Scientist: The target is UPF0235 protein KGY41_05715 from Desulfovermiculus.

Target sequence: MYKADQCIQPQSQGCQIRIWVQPGAKKTELAGLYQGCIKVRLKAPPVDNKANRELVAFLAHTLGLKPRHIRLTSGQNSRKKIFHIQMDAQPDVSSLRRALCP

Starting nanobody, numbered sequentially from its first residue: QVQLVESGGGLVQAGGSLRLSCAVSGRTDNIIIYGWFRQAPGKEREFVATISAPGGRTLYADSVKGRFTISRDTAKNMVFLQMNSLKIEDTALYYCAVRTRPGPGPAYEVSAYDYWGQGTQVTVSS

Computed backbone of the complex, before any changes:
Amino acid sequence: MYKADQCIQPQSQGCQIRIWVQPGAKKTELAGLYQGCIKVRLKAPPVDNKANRELVAFLAHTLGLKPRHIRLTSGQNSRKKIFHIQMDAQPDVSSLRRALCP
Amino acid sequence: QVQLVESGGGLVQAGGSLRLSCAVSGRTDNIIIYGWFRQAPGKEREFVATISAPGGRTLYADSVKGRFTISRDTAKNMVFLQMNSLKIEDTALYYCAVRTRPGPGPAYEVSAYDYWGQGTQVTVSS
């Protein structure tokens, strides 16, 4: 669906990000882009609240945010997940892309 | 590479205020998080405050909440730490740091940061 620039979309008071989960990893880490999503290798399967909390924590740690600023909006039980990242100012998509798509 | 130069430290009486500055130069376009850390004599370096480059969100150590404020001047590539209501326990060498690489380490861990300044001394007297 989306290319690299489209996996991060500005929204009111934040950004939407699209994540593709690769389960069964030894550690949780960023893994580039896949099918218009930011790919994340995840230890847990992508289909329960523990896996979603693990992913939220990883994103918050990477970006220097609190977990409450990162909300799952779609894909609770899917590999393709959509999150809203709450920001206080106009979203800096370029900064966010550099952080999540190195 | 990134260079960080802190300034604004000094001697201050308890209850007083200081404002620390950090001049950030070099390759600044990949900085994810700016942070202030401190190291008191005989102690390990500890987290004080961070500000996220995307969106400007801040985190604070519990010991400084309500008293310290981190901020940025993005046009001048400056990071500041406003320190109010200083206590003797705030005496430390204060370091500016930046994180330029993603990872699982939380923003309050020293190991999350890949560039550091040399520090500026803050001494709070009774």

All the structures and binding effects discussed here are computed, not measured, and real binding may differ. The starting nanobody is the first template. The first step makes three replacements: I32L in CDR1, G55V in CDR2 and P104F in CDR3. How does it fare?

Colleague: It is predicted to bind much more tightly, so all three replacements are carried into the template. Leu32 keeps Ile32's contact with target Ala99 and adds target Thr62. Gly55 only brushed the target, whereas Val55 packs against target Leu65 and Met87. Phe104 looks less helpful: Pro104 packed on target Phe58 and its backbone hydrogen-bonded to target His61, while Phe104 just grazes His61. Valine's greasy side chain, where glycine has none, may contribute, but the three came together and none can take the credit alone.

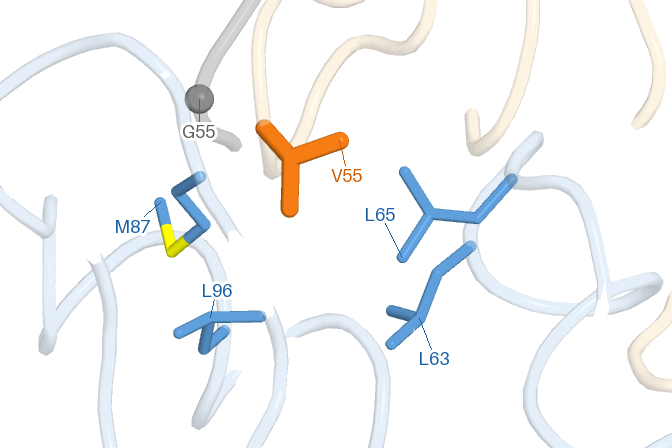
G55V, with the old side chain in gray, the new one in orange and target residues Leu63, Leu65, Met87 and Leu96 in blue. Here and below, any dashes link polar atoms that lie close in one sampled model; a bond that most other predictions lack is treated as absent in the text.

Scientist: Next, S52W in CDR2 arrives with P102V and P106T in CDR3. What does that do?

Colleague: Predicted binding is far weaker, and the template stays as it was. In the template, the Ser52 side chain hydrogen-bonds to the backbone of target Leu63, Pro102 packs on target Leu30 and Thr62, and Pro106 rests on target His61. The variant has no trustworthy predicted pose, so its new contacts can't be read. Tryptophan is far larger than serine and can't be assumed to replace its hydrogen bond, but the blame can't be divided among the three.

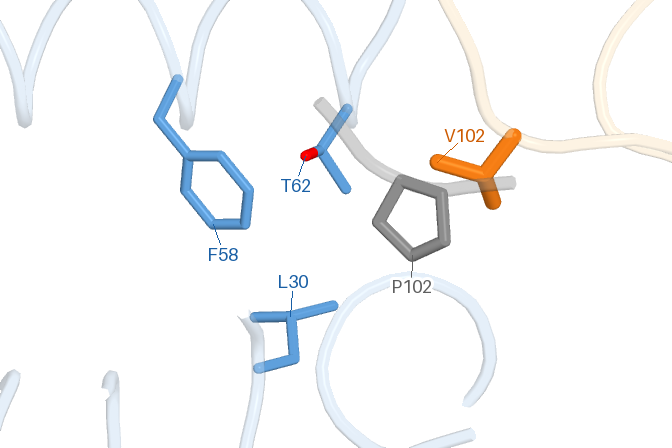
P102V, shown with target residues Leu30, Phe58 and Thr62.

Scientist: Now a single replacement in CDR1, D29K, which turns a negative side chain into a positive one.

Colleague: Predicted affinity is essentially unchanged, and Asp29 stays in the template. Both aspartate and lysine merely graze target Arg98. On charge alone, lysine should suit an arginine neighbour less well than aspartate does. Probably the contact is too slight for that to matter.

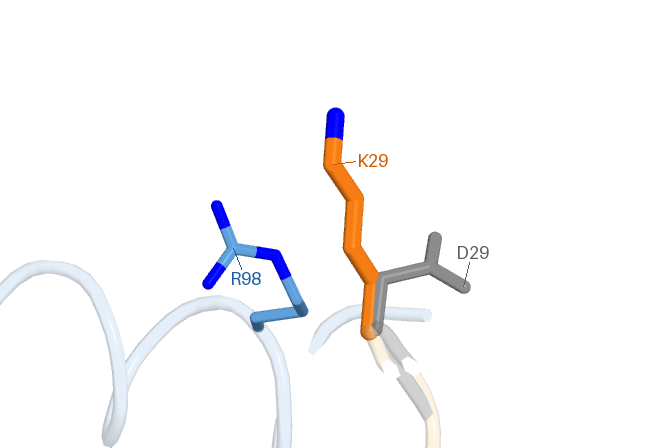
D29K, shown with target residue Arg98.

Scientist: What about I33H in CDR1 together with P102M and G103Y in CDR3?

Colleague: This is expected to be a much weaker binder, so none of the three is kept. The template has Ile33 against target Gly64, Pro102 against target Leu30 and Thr62, and a hydrogen bond from the backbone of Gly103 to target Thr62. No reliable pose is predicted for the variant. Histidine is more polar than isoleucine, and tyrosine is very bulky beside glycine; either could hurt, but this step can't separate them.

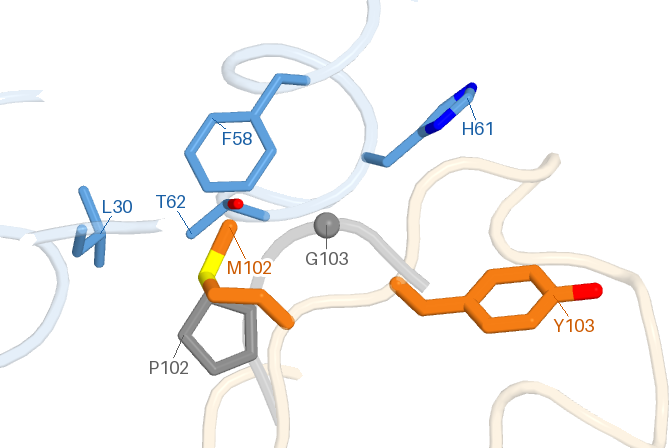
P102M and G103Y, laid onto the earlier design's pose, with target residues Leu30, Phe58, His61 and Thr62.

Scientist: Another triple: I33V in CDR1, V55G in CDR2, which restores the original glycine, and P106R in CDR3.

Colleague: It is a far poorer predicted binder, and the template doesn't change. What was in place was Ile33 on target Gly64, Val55 on target Leu65 and Met87, and Pro106 on target His61. Again the model settles on no dependable pose. V55G necessarily removes a hydrophobic side chain, which may be part of the loss, but P106R also introduces a large positive charge, and the step doesn't tell them apart.

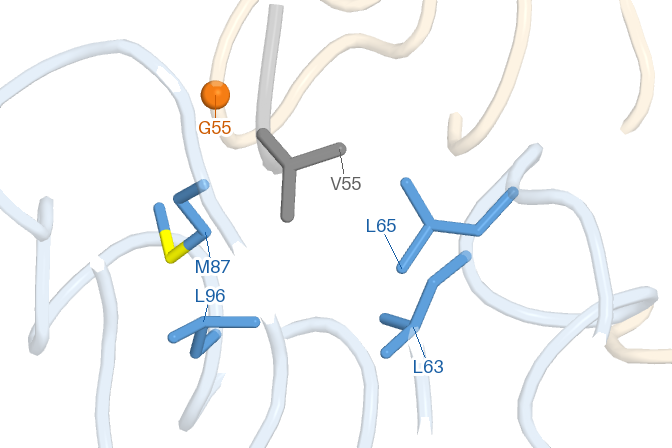
V55G, laid onto the earlier design's pose, with target residues Leu63, Leu65, Met87 and Leu96.

Scientist: Position 33 again, this time alone: I33Y.

Colleague: Predicted affinity falls sharply, so Ile33 remains. With only one replacement, the drop belongs to tyrosine here. Ile33 sits against target Gly64, and no confident placement is predicted once tyrosine takes over. The likeliest reason is size: tyrosine is much bulkier than isoleucine, and it brings a polar hydroxyl as well.

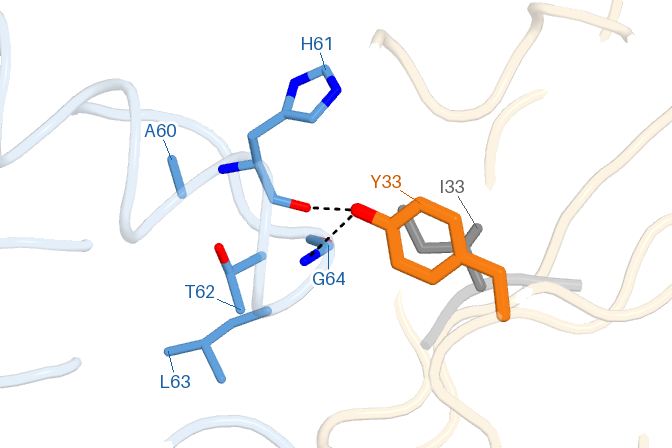
I33Y, shown with target residues Ala60, His61, Thr62, Leu63 and Gly64.

Scientist: In CDR2, R57T swaps a long, charged side chain for a short, neutral one. What follows?

Colleague: The variant is predicted to bind more tightly, and Thr57 joins the template. That is surprising from the contacts. Arg57 packed on target Leu65 and His69 and formed a salt bridge with target Asp88; Thr57 keeps only Leu65. The binder's Lys65 also ends up near target Lys66, a pairing of like charges that shouldn't help. The contacts don't explain the gain, though they do suggest that the salt bridge wasn't essential.

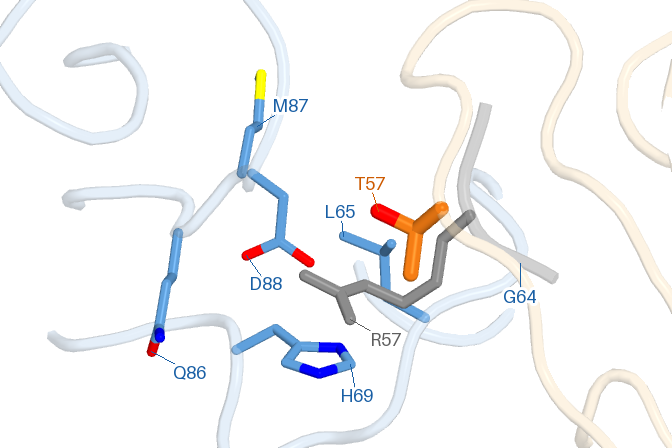
R57T, shown with target residues Gly64, Leu65, His69, Gln86, Met87 and Asp88.

Scientist: Back to CDR1, with I33V on its own.

Colleague: Predicted binding stays about the same, and the template keeps Ile33. Valine packs on target Gly64 just as isoleucine does, presumably because it is also hydrophobic and only slightly smaller. This also sheds light on the earlier triple: since I33V is harmless alone, V55G, P106R or the combination becomes the likelier source of that loss, although the template has since gained Thr57.

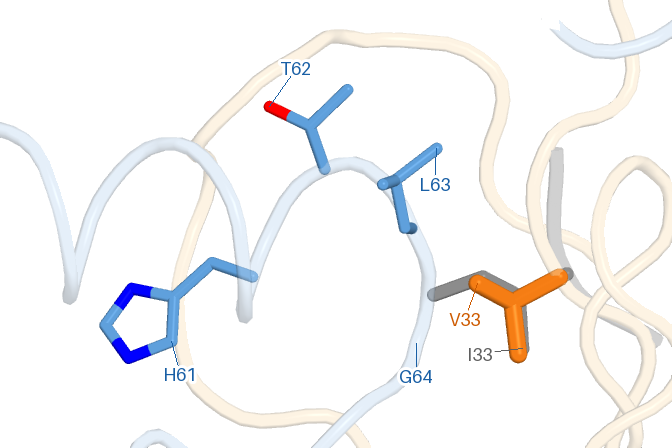
I33V, shown with target residues His61, Thr62, Leu63 and Gly64.

Scientist: At the start of CDR3, R99S replaces a long, positive side chain with a small, neutral one.

Colleague: That makes a much weaker predicted binder, and Arg99 stays. The contacts give little warning, because Arg99 only grazes target His61 in this template's pose. With serine the model finds no confident pose at all. Arginine's length and charge evidently matter to the prediction, but the listed contact is too small to say how.

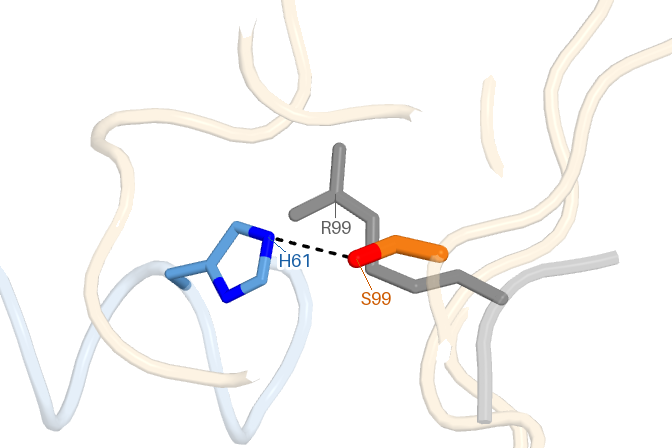
R99S, shown with target residue His61.

Scientist: And L32H, in CDR1, where a hydrophobic side chain becomes a more polar one?

Colleague: Predicted binding is far weaker, so Leu32 is retained. Histidine still packs on target Ala99, as leucine does, so the contact survives while the prediction collapses. The binder's Lys65 even moves out of range of target Lys66, which ought to help if anything. A plausible reason is polarity: histidine is a poorer match than leucine for alanine's small, greasy side chain.

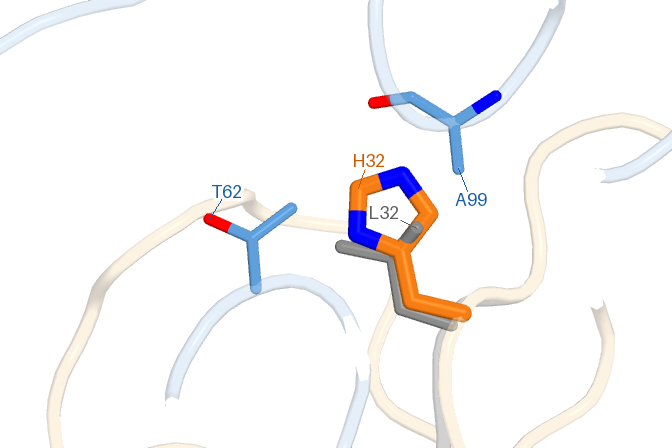
L32H, shown with target residues Thr62 and Ala99.

Scientist: In CDR3, G103S adds just a small side chain.

Colleague: There is no real change in predicted affinity, and Gly103 stays in the template. The backbone at 103 still hydrogen-bonds to target Thr62 with serine in place, probably because serine is small enough not to disturb it. Nearby, Pro102 gains target Phe58, and Phe104 gains target Thr28 and Glu54. Those extra contacts bring no predicted benefit, a reminder that more contacts needn't mean tighter binding.

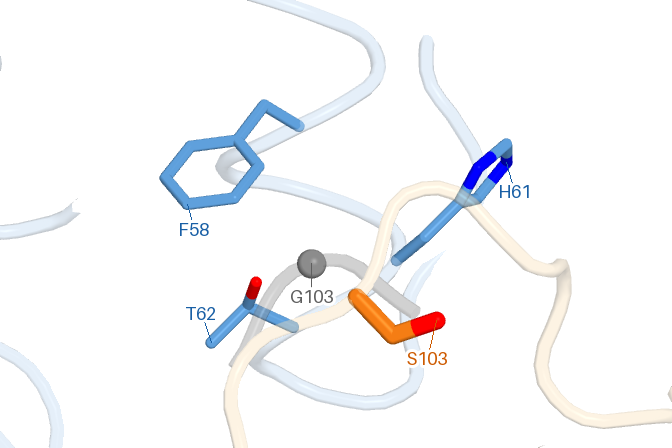
G103S, shown with target residues Phe58, His61 and Thr62.

Scientist: Two positions along the same loop, G105Y puts a large aromatic side chain where there was none.

Colleague: This one is a better predicted binder, and Tyr105 enters the template. Its own contact hardly differs, since both glycine and tyrosine only skim target His61. The changes are next door: Pro102 now packs on target Phe58, and Phe104 on target Thr28 and Phe58, while Pro54 lets go of target Leu63. Tyrosine may help indirectly by settling the loop, but similar neighbouring gains did nothing in the G103S step, so that is tentative.

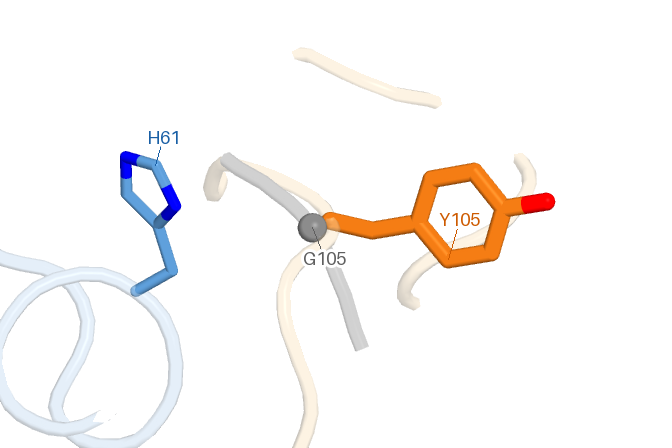
G105Y, shown with target residue His61.

Scientist: The template has changed since R99S was examined. Does the same replacement behave differently now?

Colleague: No, R99S is again expected to be a much weaker binder, and Arg99 remains. In the current template the arginine side chain hydrogen-bonds to the backbone of target His61, a clearer role than before. Serine is polar too, but much shorter, so it probably can't make up for that contact. Once more there is no confident pose with serine.

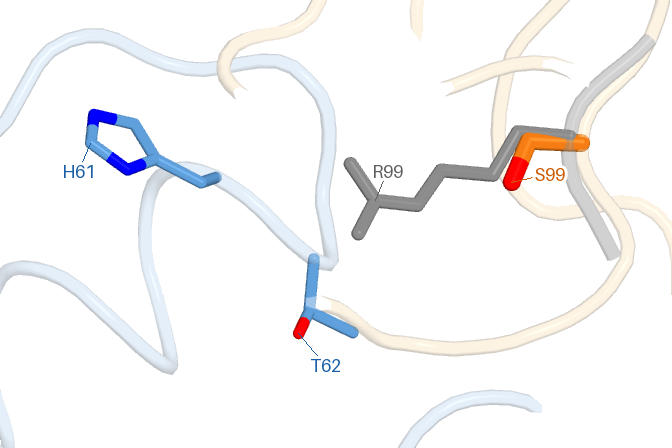
R99S, laid onto the earlier design's pose, with target residues His61 and Thr62.

Scientist: Position 103 again, now with G103R, a long and positively charged side chain.

Colleague: Predicted affinity drops steeply, and Gly103 is kept. The backbone hydrogen bond to target Thr62 disappears, leaving Arg103 merely touching target His61 and Thr62. Its neighbours suffer too: Leu32 loses Thr62, Pro102 loses target Phe58, and Phe104 loses its backbone hydrogen bond to His61, though it now packs on that residue. Since serine was tolerated here, arginine's bulk, its charge or both are the likely problem.

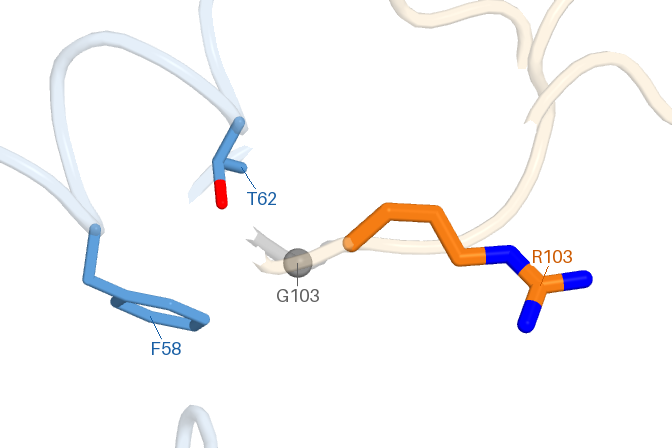
G103R, shown with target residues Phe58 and Thr62.

Scientist: Next come P54R in CDR2 and F104L and A107W in CDR3, all at once.

Colleague: Together they give a far poorer predicted binder, and the template stands. In it, Pro54 packs on target Ser95, Leu96 and Ala99. Phe104 packs on target Thr28, Glu54 and Phe58, and its backbone hydrogen-bonds to target His61. Ala107 barely meets target Gly64. The variant yields no confident pose. Charge at 54, lost aromaticity at 104 and bulk at 107 are all suspects, and nothing here singles one out.

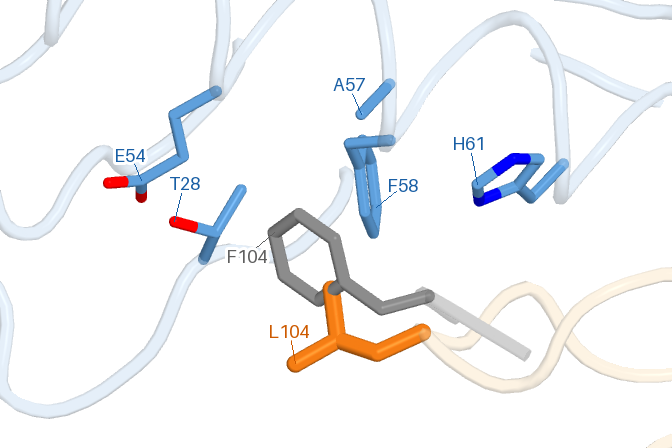
F104L, laid onto the earlier design's pose, with target residues Thr28, Glu54, Ala57, Phe58 and His61.

Scientist: Finally, S52T in CDR2, which keeps the hydroxyl and adds a methyl group.

Colleague: Even so, it is predicted to bind much more weakly, and Ser52 stays. The side-chain hydrogen bond to the backbone of target Leu63 is lost, and Thr52 packs on target Leu63 and Gly64 instead. Pro54 also loses target Ala99, and Leu59 loses target Lys66. The added methyl is small, but it may be enough to upset a snug fit.

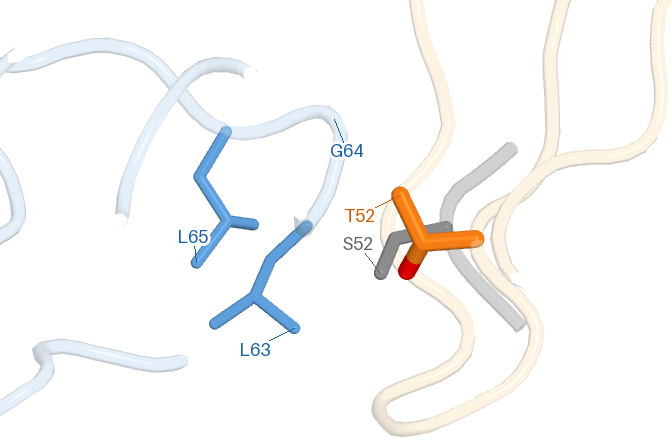
S52T, shown with target residues Leu63, Gly64 and Leu65.

Scientist: So which design is the overall best?

Colleague: The template that came out of the G105Y step. It carries I32L, G55V, P104F, R57T and G105Y, and is predicted to bind far more tightly than the starting nanobody.

Final nanobody: QVQLVESGGGLVQAGGSLRLSCAVSGRTDNILIYGWFRQAPGKEREFVATISAPVGTTLYADSVKGRFTISRDTAKNMVFLQMNSLKIEDTALYYCAVRTRPGFYPAYEVSAYDYWGQGTQVTVSS

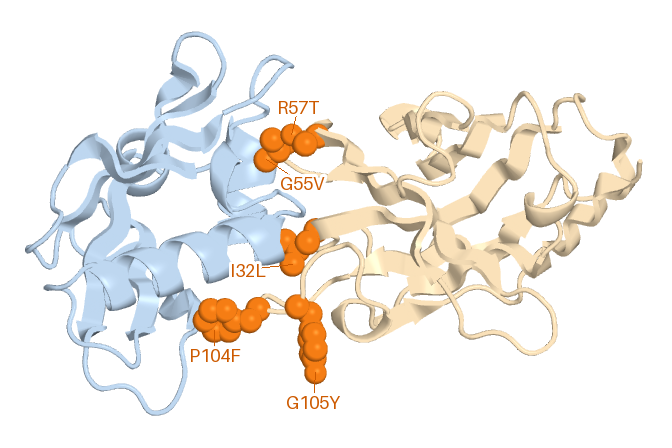
The whole final complex, with the target in pale blue, the binder in pale orange and the side chains that differ from the start as orange spheres.

Scientist: What does this target want from a binder, then?

Colleague: The predictions favor a compact, mostly hydrophobic surface with a few exact polar contacts. In CDR1, position 32 wants leucine rather than histidine, against target Thr62 and Ala99. Position 33 wants a modest aliphatic side chain, isoleucine or valine, near target Leu63 and Gly64; tyrosine is to be avoided.

In CDR2, keep Ser52 for its hydrogen bond to the backbone of Leu63, since even threonine is costly. Pro54 covers target Ser95, Leu96 and Ala99, and Val55 covers Leu65 and Met87; both look worth keeping, though they were only tested alongside other replacements. At 57, threonine is favored over arginine, despite the lost salt bridge.

In CDR3, keep Arg99, which reaches the backbone of His61. Position 103 needs a small residue, glycine or serine, so that its backbone can bond to Thr62; arginine there is harmful. Tyr105 is favored, for reasons the contacts leave open. Pro102, Phe104 and Pro106 line target Leu30, Phe58 and His61, but their replacements always came in groups, so their individual worth is unsettled. Above all, avoid judging a replacement by its contact tally: here, a lost salt bridge goes with a predicted gain, and a kept contact with a large predicted loss.